Engineer: An arginine on a strand of the human RTF1 Plus3 domain sits among acidic side chains from our starting nanobody.

The target is: VSLPEELNRVRLSRHKLERWCHMPFFAKTVTGCFVRIGIGNHNSKPVYRVAEITGVVETAKVYQLGGTRTNKGLQLRHGNDQRVFRLEFVSNQEFTESEFMKWKEAMFSAGMQLPTLDEINKKELSIKEALN

The binder is: DVQLVESGGGLVQPGGSLRLSCAASGFTISTSDTGWFRQAPGKEREFIGAIIRFGGGTYYADSEQGRFTISRDNSKNTLYLQMNSLRPEDTAVYYCAKDSGVYTGWENADEYDYWGQGTLVTVSS

This is the structural model for those sequences.
């Protein structure tokens, strides 16, 4: 991929994750998708990053997620960094160009390949099939 | 085994400076989220700041007023807290901590499941 809109095709919002987190095959459905994840605040402004969902785990505590409760977390990857995040930290908004470029830099520094458009197309299709 | 050992605490006069160290073992500090907390007598543990993965850099509590600086030395696997312009209300036991692996918010003590024993800082004339 070379443009943020190409990756946004497989970006999952917090609203989608809230609606999907109890469905069968949730982990299979969302793995390989991307999220805009909140990593904290800088000067009282939220900071976000592009991250790939590499898995779904059950965390020790149940927490409120919008209108539902869950103990699920997303294993996320950003270059060489991995961490589990609760779903509540996922943004509903699209990636910014700056965030996309920071992600490409992180992947380059880690010696990792970006997803191809073919991989994006296949994942987008698999999501549509899981929803039917 | 994950271990965190704080050092550098002691008695300092108001207006003075101290540098605290947190020597980490059993994990690589550059690939972890690590932070500093403090606990004054009779108070709850208070978040100071953290160094965060995902290209996040250093974050400080909203109440922090630019007097403290967090840094790390990856070759020594050590986290630092530089404290300047110290005041009597900074008297506390200072702790370093390593993330639990599940992100719940940097200021949330539940974010961290490995803690050092603490180092006492006393600010008194």
């Amino acid at each position: 991929v070379s443009l943020p809109e190409e990756l946004n095709r497989v970006r999952l919002s917090r609203h989608k994750l809230e609606r999907w987190c109890h469905m069968p095959f949730f982990a299979k459905t969302v793995t390989g998708c991307f999220v805009r994840i909140g990593i904290g605040n800088h000067n009282s402004k939220p900071v976000y990053r592009v991250a790939e969902i590499t898995g779904v785990v059950e965390t020790a505590k149940v927490y409120q997620l919008g209108g539902t409760r869950t103990n699920k977390g997303l294993q996320l990857r950003h270059g060489n960094d991995q961490r589990v995040f609760r779903l509540e930290f996922v943004s509903n908004q699209e990636f910014t160009e700056s965030e996309f470029m920071k992600w490409k830099e992180a992947m380059f520094s880690a010696g990792m390949q970006l997803p191809t458009l073919d991989e994006i197309n296949k994942k987008e299709l698999s999501i549509k099939e899981a929803l039917n | 085994d994950v271990q965190l050992v704080e050092s550098g605490g002691g008695l300092v006069q108001p207006g003075g400076s101290l540098r605290l160290s947190c020597a980490a073992s059993g994990f690589t500090i550059s690939t972890s989220d690590t932070g500093w907390f403090r606990q004054a007598p009779g108070k709850e543990r208070e978040f100071i700041g953290a160094i965060i993965r995902f290209g996040g850099g250093t974050y400080y509590a909203d109440s922090e007023q630019g007097r403290f600086t967090i840094s790390r030395d990856n070759s020594k696997n050590t986290l630092y807290l530089q404290m300047n312009s110290l005041r009597p209300e900074d008297t506390a036991v200072y702790y370093c901590a390593k993330d639990s692996g599940v992100y719940t918010g940097w200021e949330n003590a539940d974010e961290y499941d490995y803690w050092g024993q603490g180092t006492l800082v006393t600010v008194s004339s």

Analyst: That is target R83, salt-bridged to binder D33, D99 and E111, numbering each chain sequentially rather than by an antibody scheme. Nearby, binder F54 fills a largely hydrophobic pocket, and Y103 pairs with the target's backbone. All these complexes are models, and every outcome is a prediction rather than a measurement.

Engineer: Is predicted binding worse or better with Y103Q/T104V/E111Q?

Analyst: Neither; about unchanged. In CDR3, Q103 keeps the backbone pairing with target V84 and hydrogen-bonds to target R83, perhaps offsetting the lost E111 salt bridge. V104 rests against target R86, as threonine does.

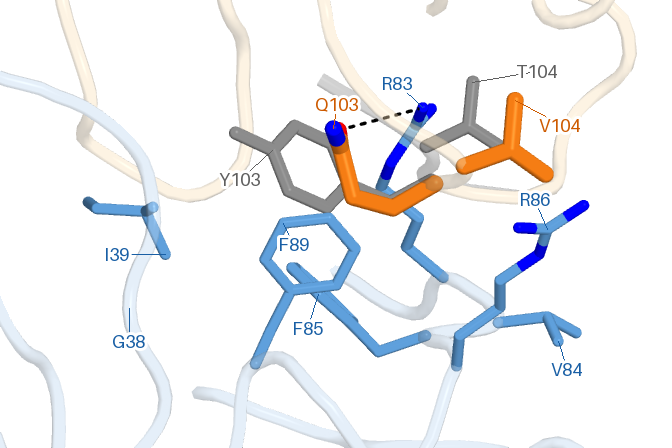
Y103Q/T104V beside target R83, V84 and R86, with old side chains gray, new ones orange and target residues blue. Dashes in these pictures mark polar contacts in a single prediction; some don't hold up in repeat predictions, and the text doesn't count them.

Engineer: Is the predicted effect of F54Y/Y103F/W106Y on affinity positive, negative, or null?

Analyst: Strongly negative. Aromatic contacts in CDR2 and CDR3 change together, and the candidate cannot be placed reliably, so the cause is unclear.

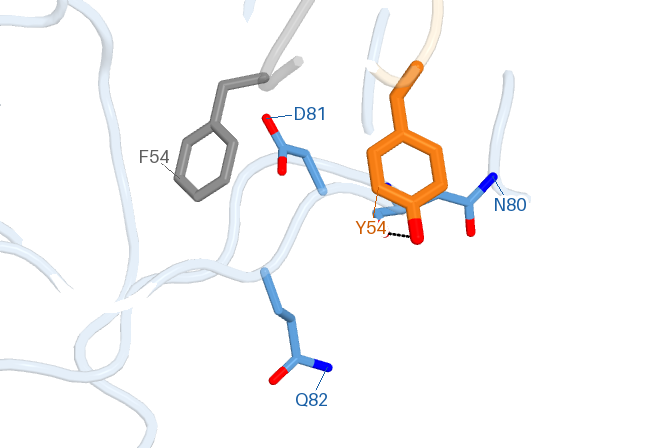
F54Y near target N80, D81 and Q82, with the old binder laid onto the new pose.

Engineer: Does R53V/W106Y improve modelled binding?

Analyst: No; it is about level. In CDR2, V53 sheds a positive charge near target R83 but also a hydrogen bond to target Q82, possibly an even trade. Binder 106 switches its hydrogen bond from the backbone of target I39 to that of N41.

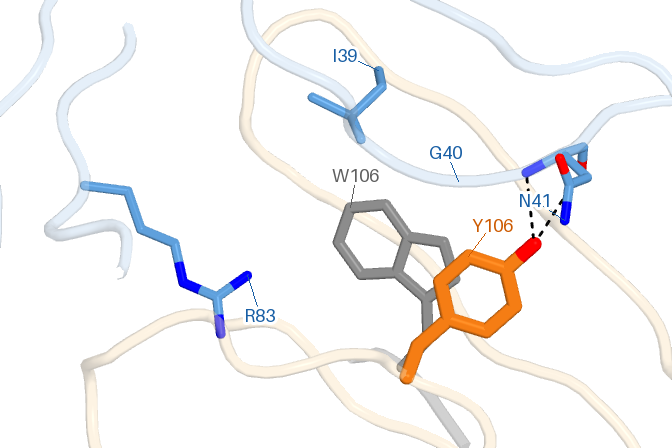
W106Y beside target I39, G40 and N41.

Engineer: Is binding expected to be worse or better with G101E/W106Y?

Analyst: Slightly better, making this the incumbent, our best so far and the base for further mutations. The contacts do not explain it: E101 loses glycine's backbone bond to target V84, and Y106 only grazes target I39.

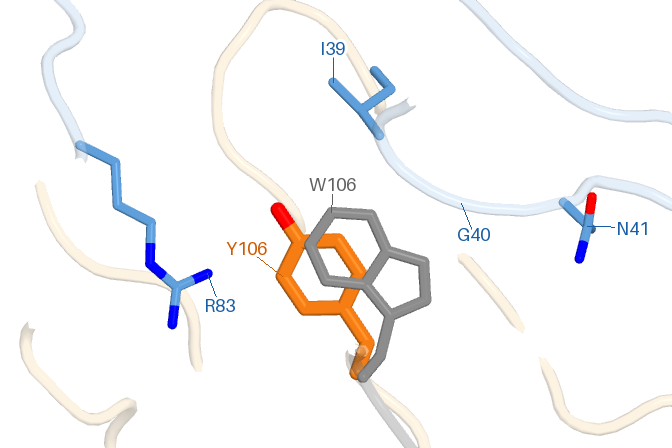
W106Y with target I39, G40, N41 and R83.

Engineer: What is the computed effect of R53V/S100Q/E107G on affinity?

Analyst: Positive, so this becomes the incumbent. V53 removes likely repulsion from target R83, while binder F54 shifts from target I37 toward A51 and R77. Q100 keeps a backbone bond to target R83, and binder 107 has no lasting contact either way. No single mutation can take the credit.

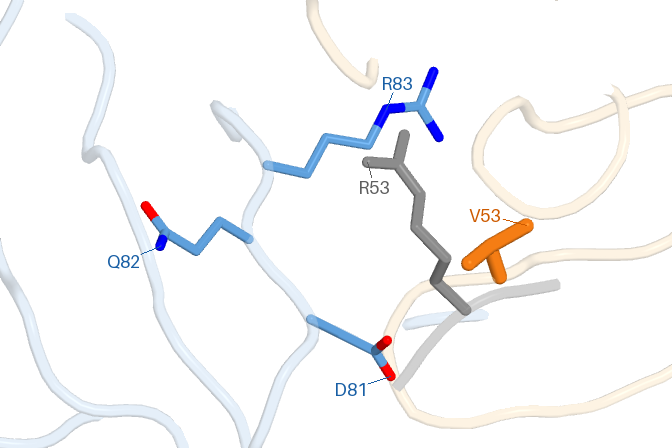
R53V beside target D81, Q82 and R83.

Engineer: Is T34V/T58I a predicted improvement?

Analyst: No, a large regression. Neither CDR1 position 34 nor CDR2 position 58 steadily touches the target, before or after. The cause may be indirect, perhaps altered loop support.

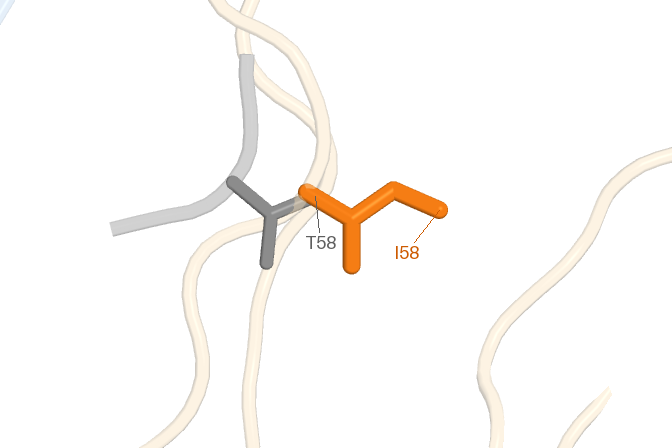
T58I, with no target residue close enough to draw.

Engineer: Is modelled binding worse or better with V53K/F54E?

Analyst: Far worse, with no dependable pose. The incumbent's F54 nestles among target I39, L76 and F85, beside D81. Glutamate would plausibly bury a charge next to another acid, while K53 restores positive charge near target R83.

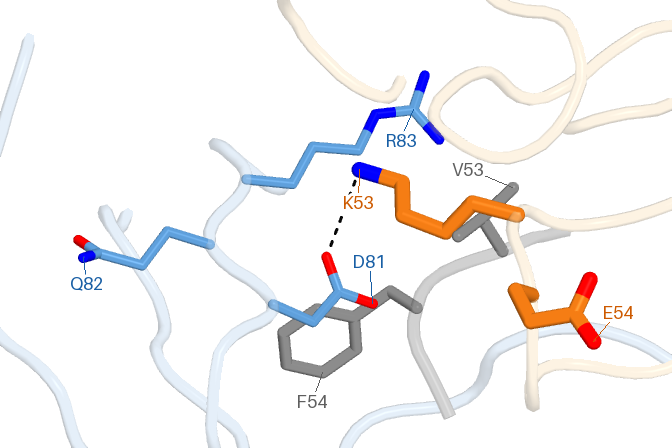
V53K/F54E near target D81, Q82 and R83, with the old binder laid onto the new pose.

Engineer: Is the predicted effect of T104V/Y106F positive, negative, or null?

Analyst: Strongly negative. The binder shifts: residue 104 moves from target R86 to V84 and F85, and residue 106 leaves target G40 and N41 for F89. Phenylalanine lacks the hydroxyl for bonding to target N41, which may help unsettle CDR3.

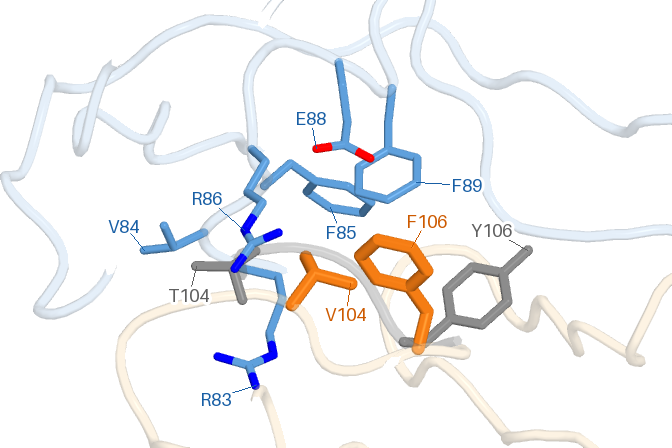
T104V/Y106F near target V84, F85, R86 and F89, with the old binder laid onto the new pose.

Engineer: Does Y103F/T104L improve computed binding?

Analyst: No, a regression. F103 preserves the ring's packing but loses tyrosine's hydrogen bond to the target I39 backbone, a plausible cost. L104 still lies against target R86, while binder Y59 loses touch with target I39 and G40.

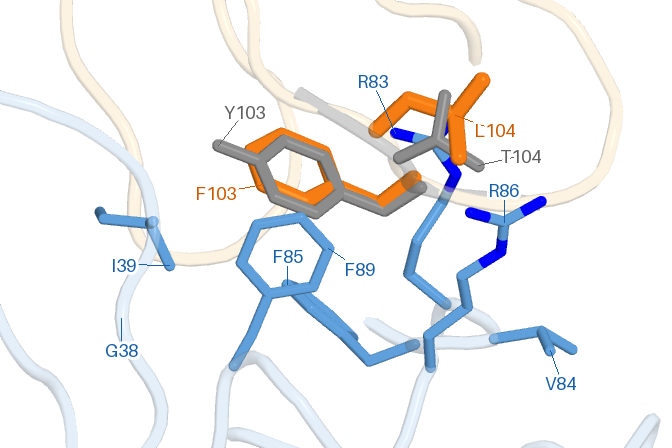
Y103F/T104L beside target I39, F85, R86 and F89.

Engineer: Is predicted binding worse or better with Y103F/T104V?

Analyst: Far worse. The bond to target I39 disappears again. Only binder 104 differs from the previous candidate, so leucine is preferred to valine alongside F103. Both touch target R86, leaving the reason uncertain.

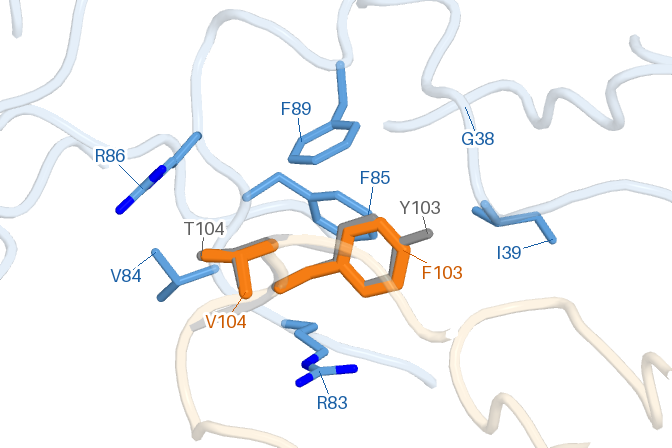
Y103F/T104V beside target I39, F85, R86 and F89.

Engineer: What effect is Q100Y/T104V expected to have on affinity?

Analyst: A strongly negative one. The incumbent's Q100 and T104 meet target R83 and R86, but this candidate has no trustworthy placement to compare. T104V appears in the neutral first candidate too, so it cannot simply be blamed.

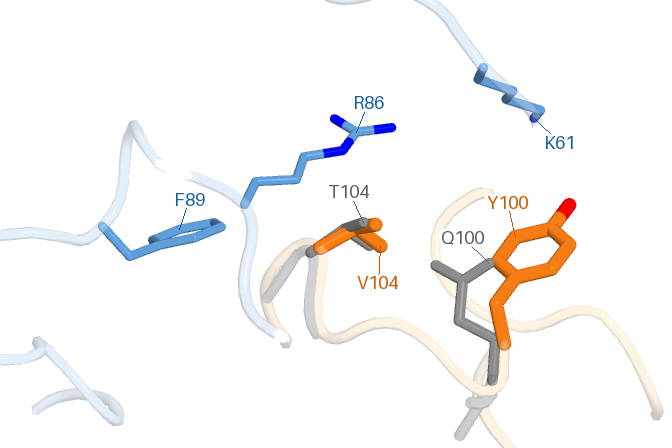
Q100Y/T104V with target K61, R86 and F89.

Engineer: Is F54W/D99Y an improvement in modelled binding?

Analyst: No, a slight regression. W54 fits the pocket and hydrogen-bonds to the backbone of target L76 and D81, but Y99 forfeits CDR3's salt bridge to target R83. That loss may outweigh anything the larger ring adds.

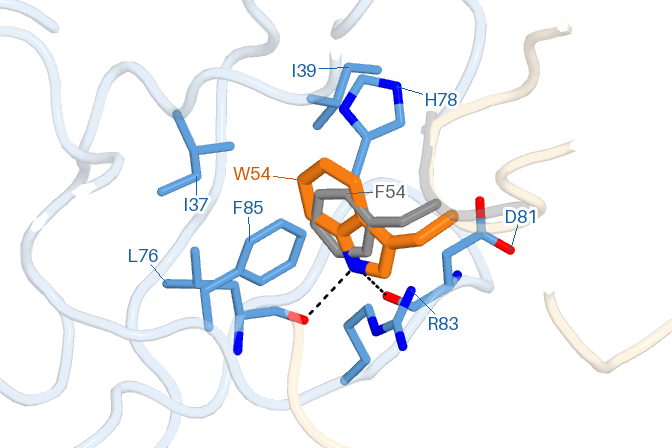
F54W among target I37, I39, L76, H78, D81 and F85.

Engineer: Is computed binding worse or better with T58I/E111D?

Analyst: Better, and it becomes the incumbent. Neither position holds a steady target contact just before or after, so the contacts offer little explanation. Since T58I is acceptable here, T34V becomes the likelier culprit in their earlier pairing.

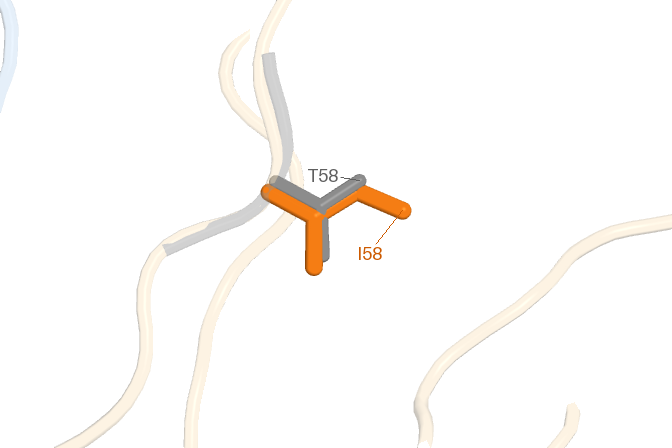
T58I, with no target residue within drawing distance.

Engineer: Is the predicted effect of Q100T/E101H/Y106W positive, negative, or null?

Analyst: Strongly negative. T100 keeps its backbone bond to target R83, but H101 loses the one glutamate makes. W106 bonds to the backbone of target I39 instead of N41. Either change could contribute.

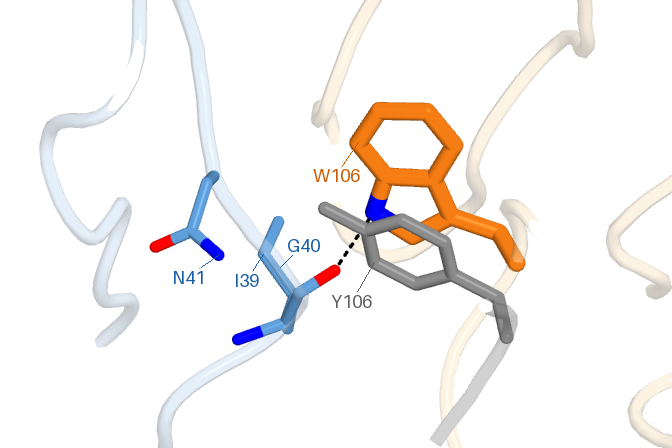
Y106W beside target I39, G40 and N41.

Engineer: Does Y106W/G107R improve predicted binding?

Analyst: No, a large regression. W106 again trades target N41 for I39, and binder F54 slips from target A51 and R77 toward I37. R107 finds no steady partner, and replacing glycine may restrict the loop.

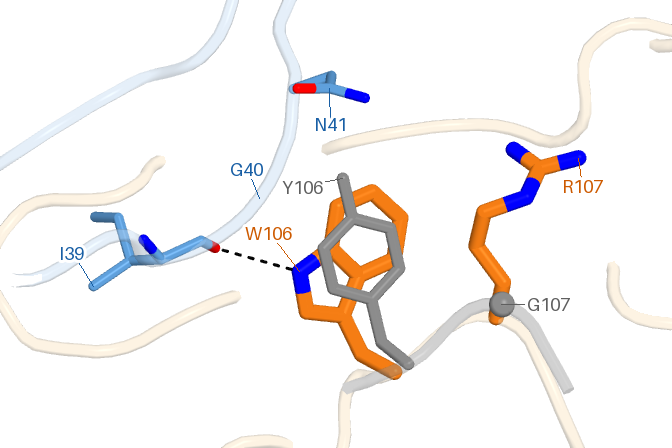
Y106W/G107R near target I39, G40 and N41.

Engineer: Is modelled binding worse or better with G55D/G105Y?

Analyst: Far worse. In CDR2, D55 loses glycine's backbone bond to target D81 and brings a like charge close to it, probably causing repulsion. In CDR3, Y105 adds packing against target G40 and F89, but may crowd binder Y59 away from the former.

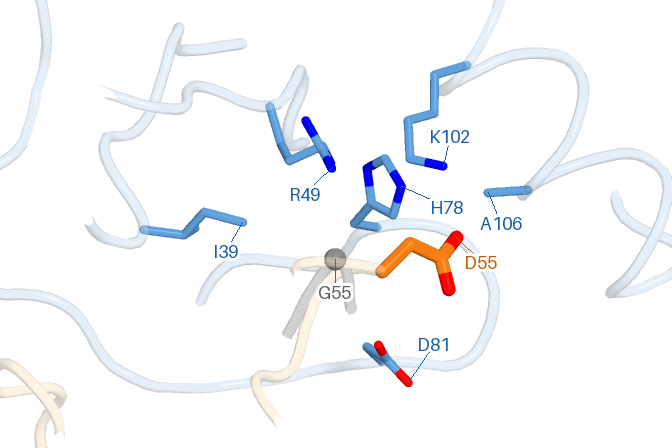
G55D near target R49, D81 and K102.

Engineer: What is the computed effect of Q100S/Y106W on affinity?

Analyst: Strongly negative. S100 retains the backbone bond to target R83, while W106 again bonds to target I39 rather than N41. Tryptophan is the common suspect in these returns to W106, though it is never changed alone and R53V/W106Y is neutral, so context probably matters.

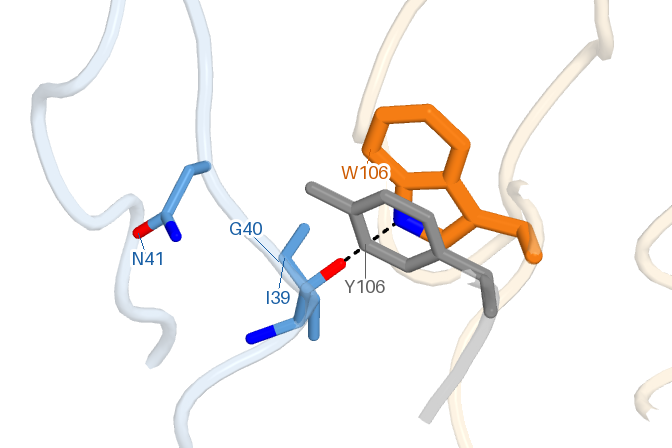
Y106W with target I39, G40 and N41.

Engineer: Which design comes out best overall?

Analyst: The incumbent carrying R53V/T58I/S100Q/G101E/W106Y/E107G/E111D, predicted to bind far better than the start, with a confidently modelled interface.

Its sequence is: DVQLVESGGGLVQPGGSLRLSCAASGFTISTSDTGWFRQAPGKEREFIGAIIVFGGGIYYADSEQGRFTISRDNSKNTLYLQMNSLRPEDTAVYYCAKDQEVYTGYGNADDYDYWGQGTLVTVSS

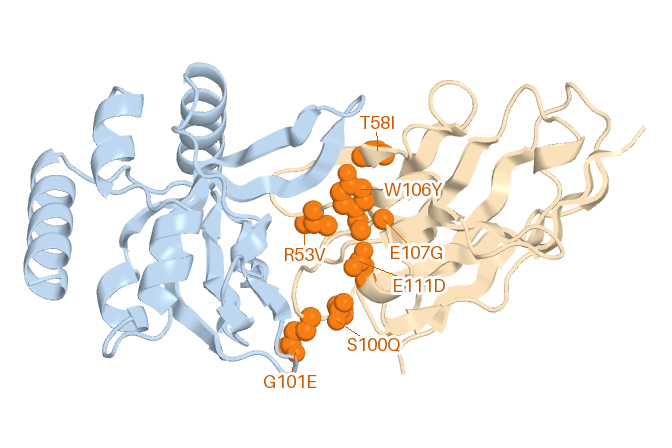
The whole final complex, with the target pale blue, the binder pale orange and side chains that differ from the start as orange spheres.

Engineer: What does this target want from a binder?

Analyst: The predictions favor phenylalanine at binder 54, in the pocket lined by target A51, L76, H78 and F85, flanked by uncharged V53 and G55. They favor acids at binder 33 and 99 for target R83, with CDR3's backbone bonding along that strand and binder V102 and T104 resting on target V84 and R86. Along the target's I39 to N41 strand they favor tyrosines: binder Y59 for packing, and Y103 and Y106 for hydrogen bonds to the backbone.

They disfavor acids at binder 54 or 55, near target D81, phenylalanine at binder 103 or 106, and returning to W106 in the remodelled loop. Because the mutations come in groups, these preferences are inferences, and positions without target contacts can matter too.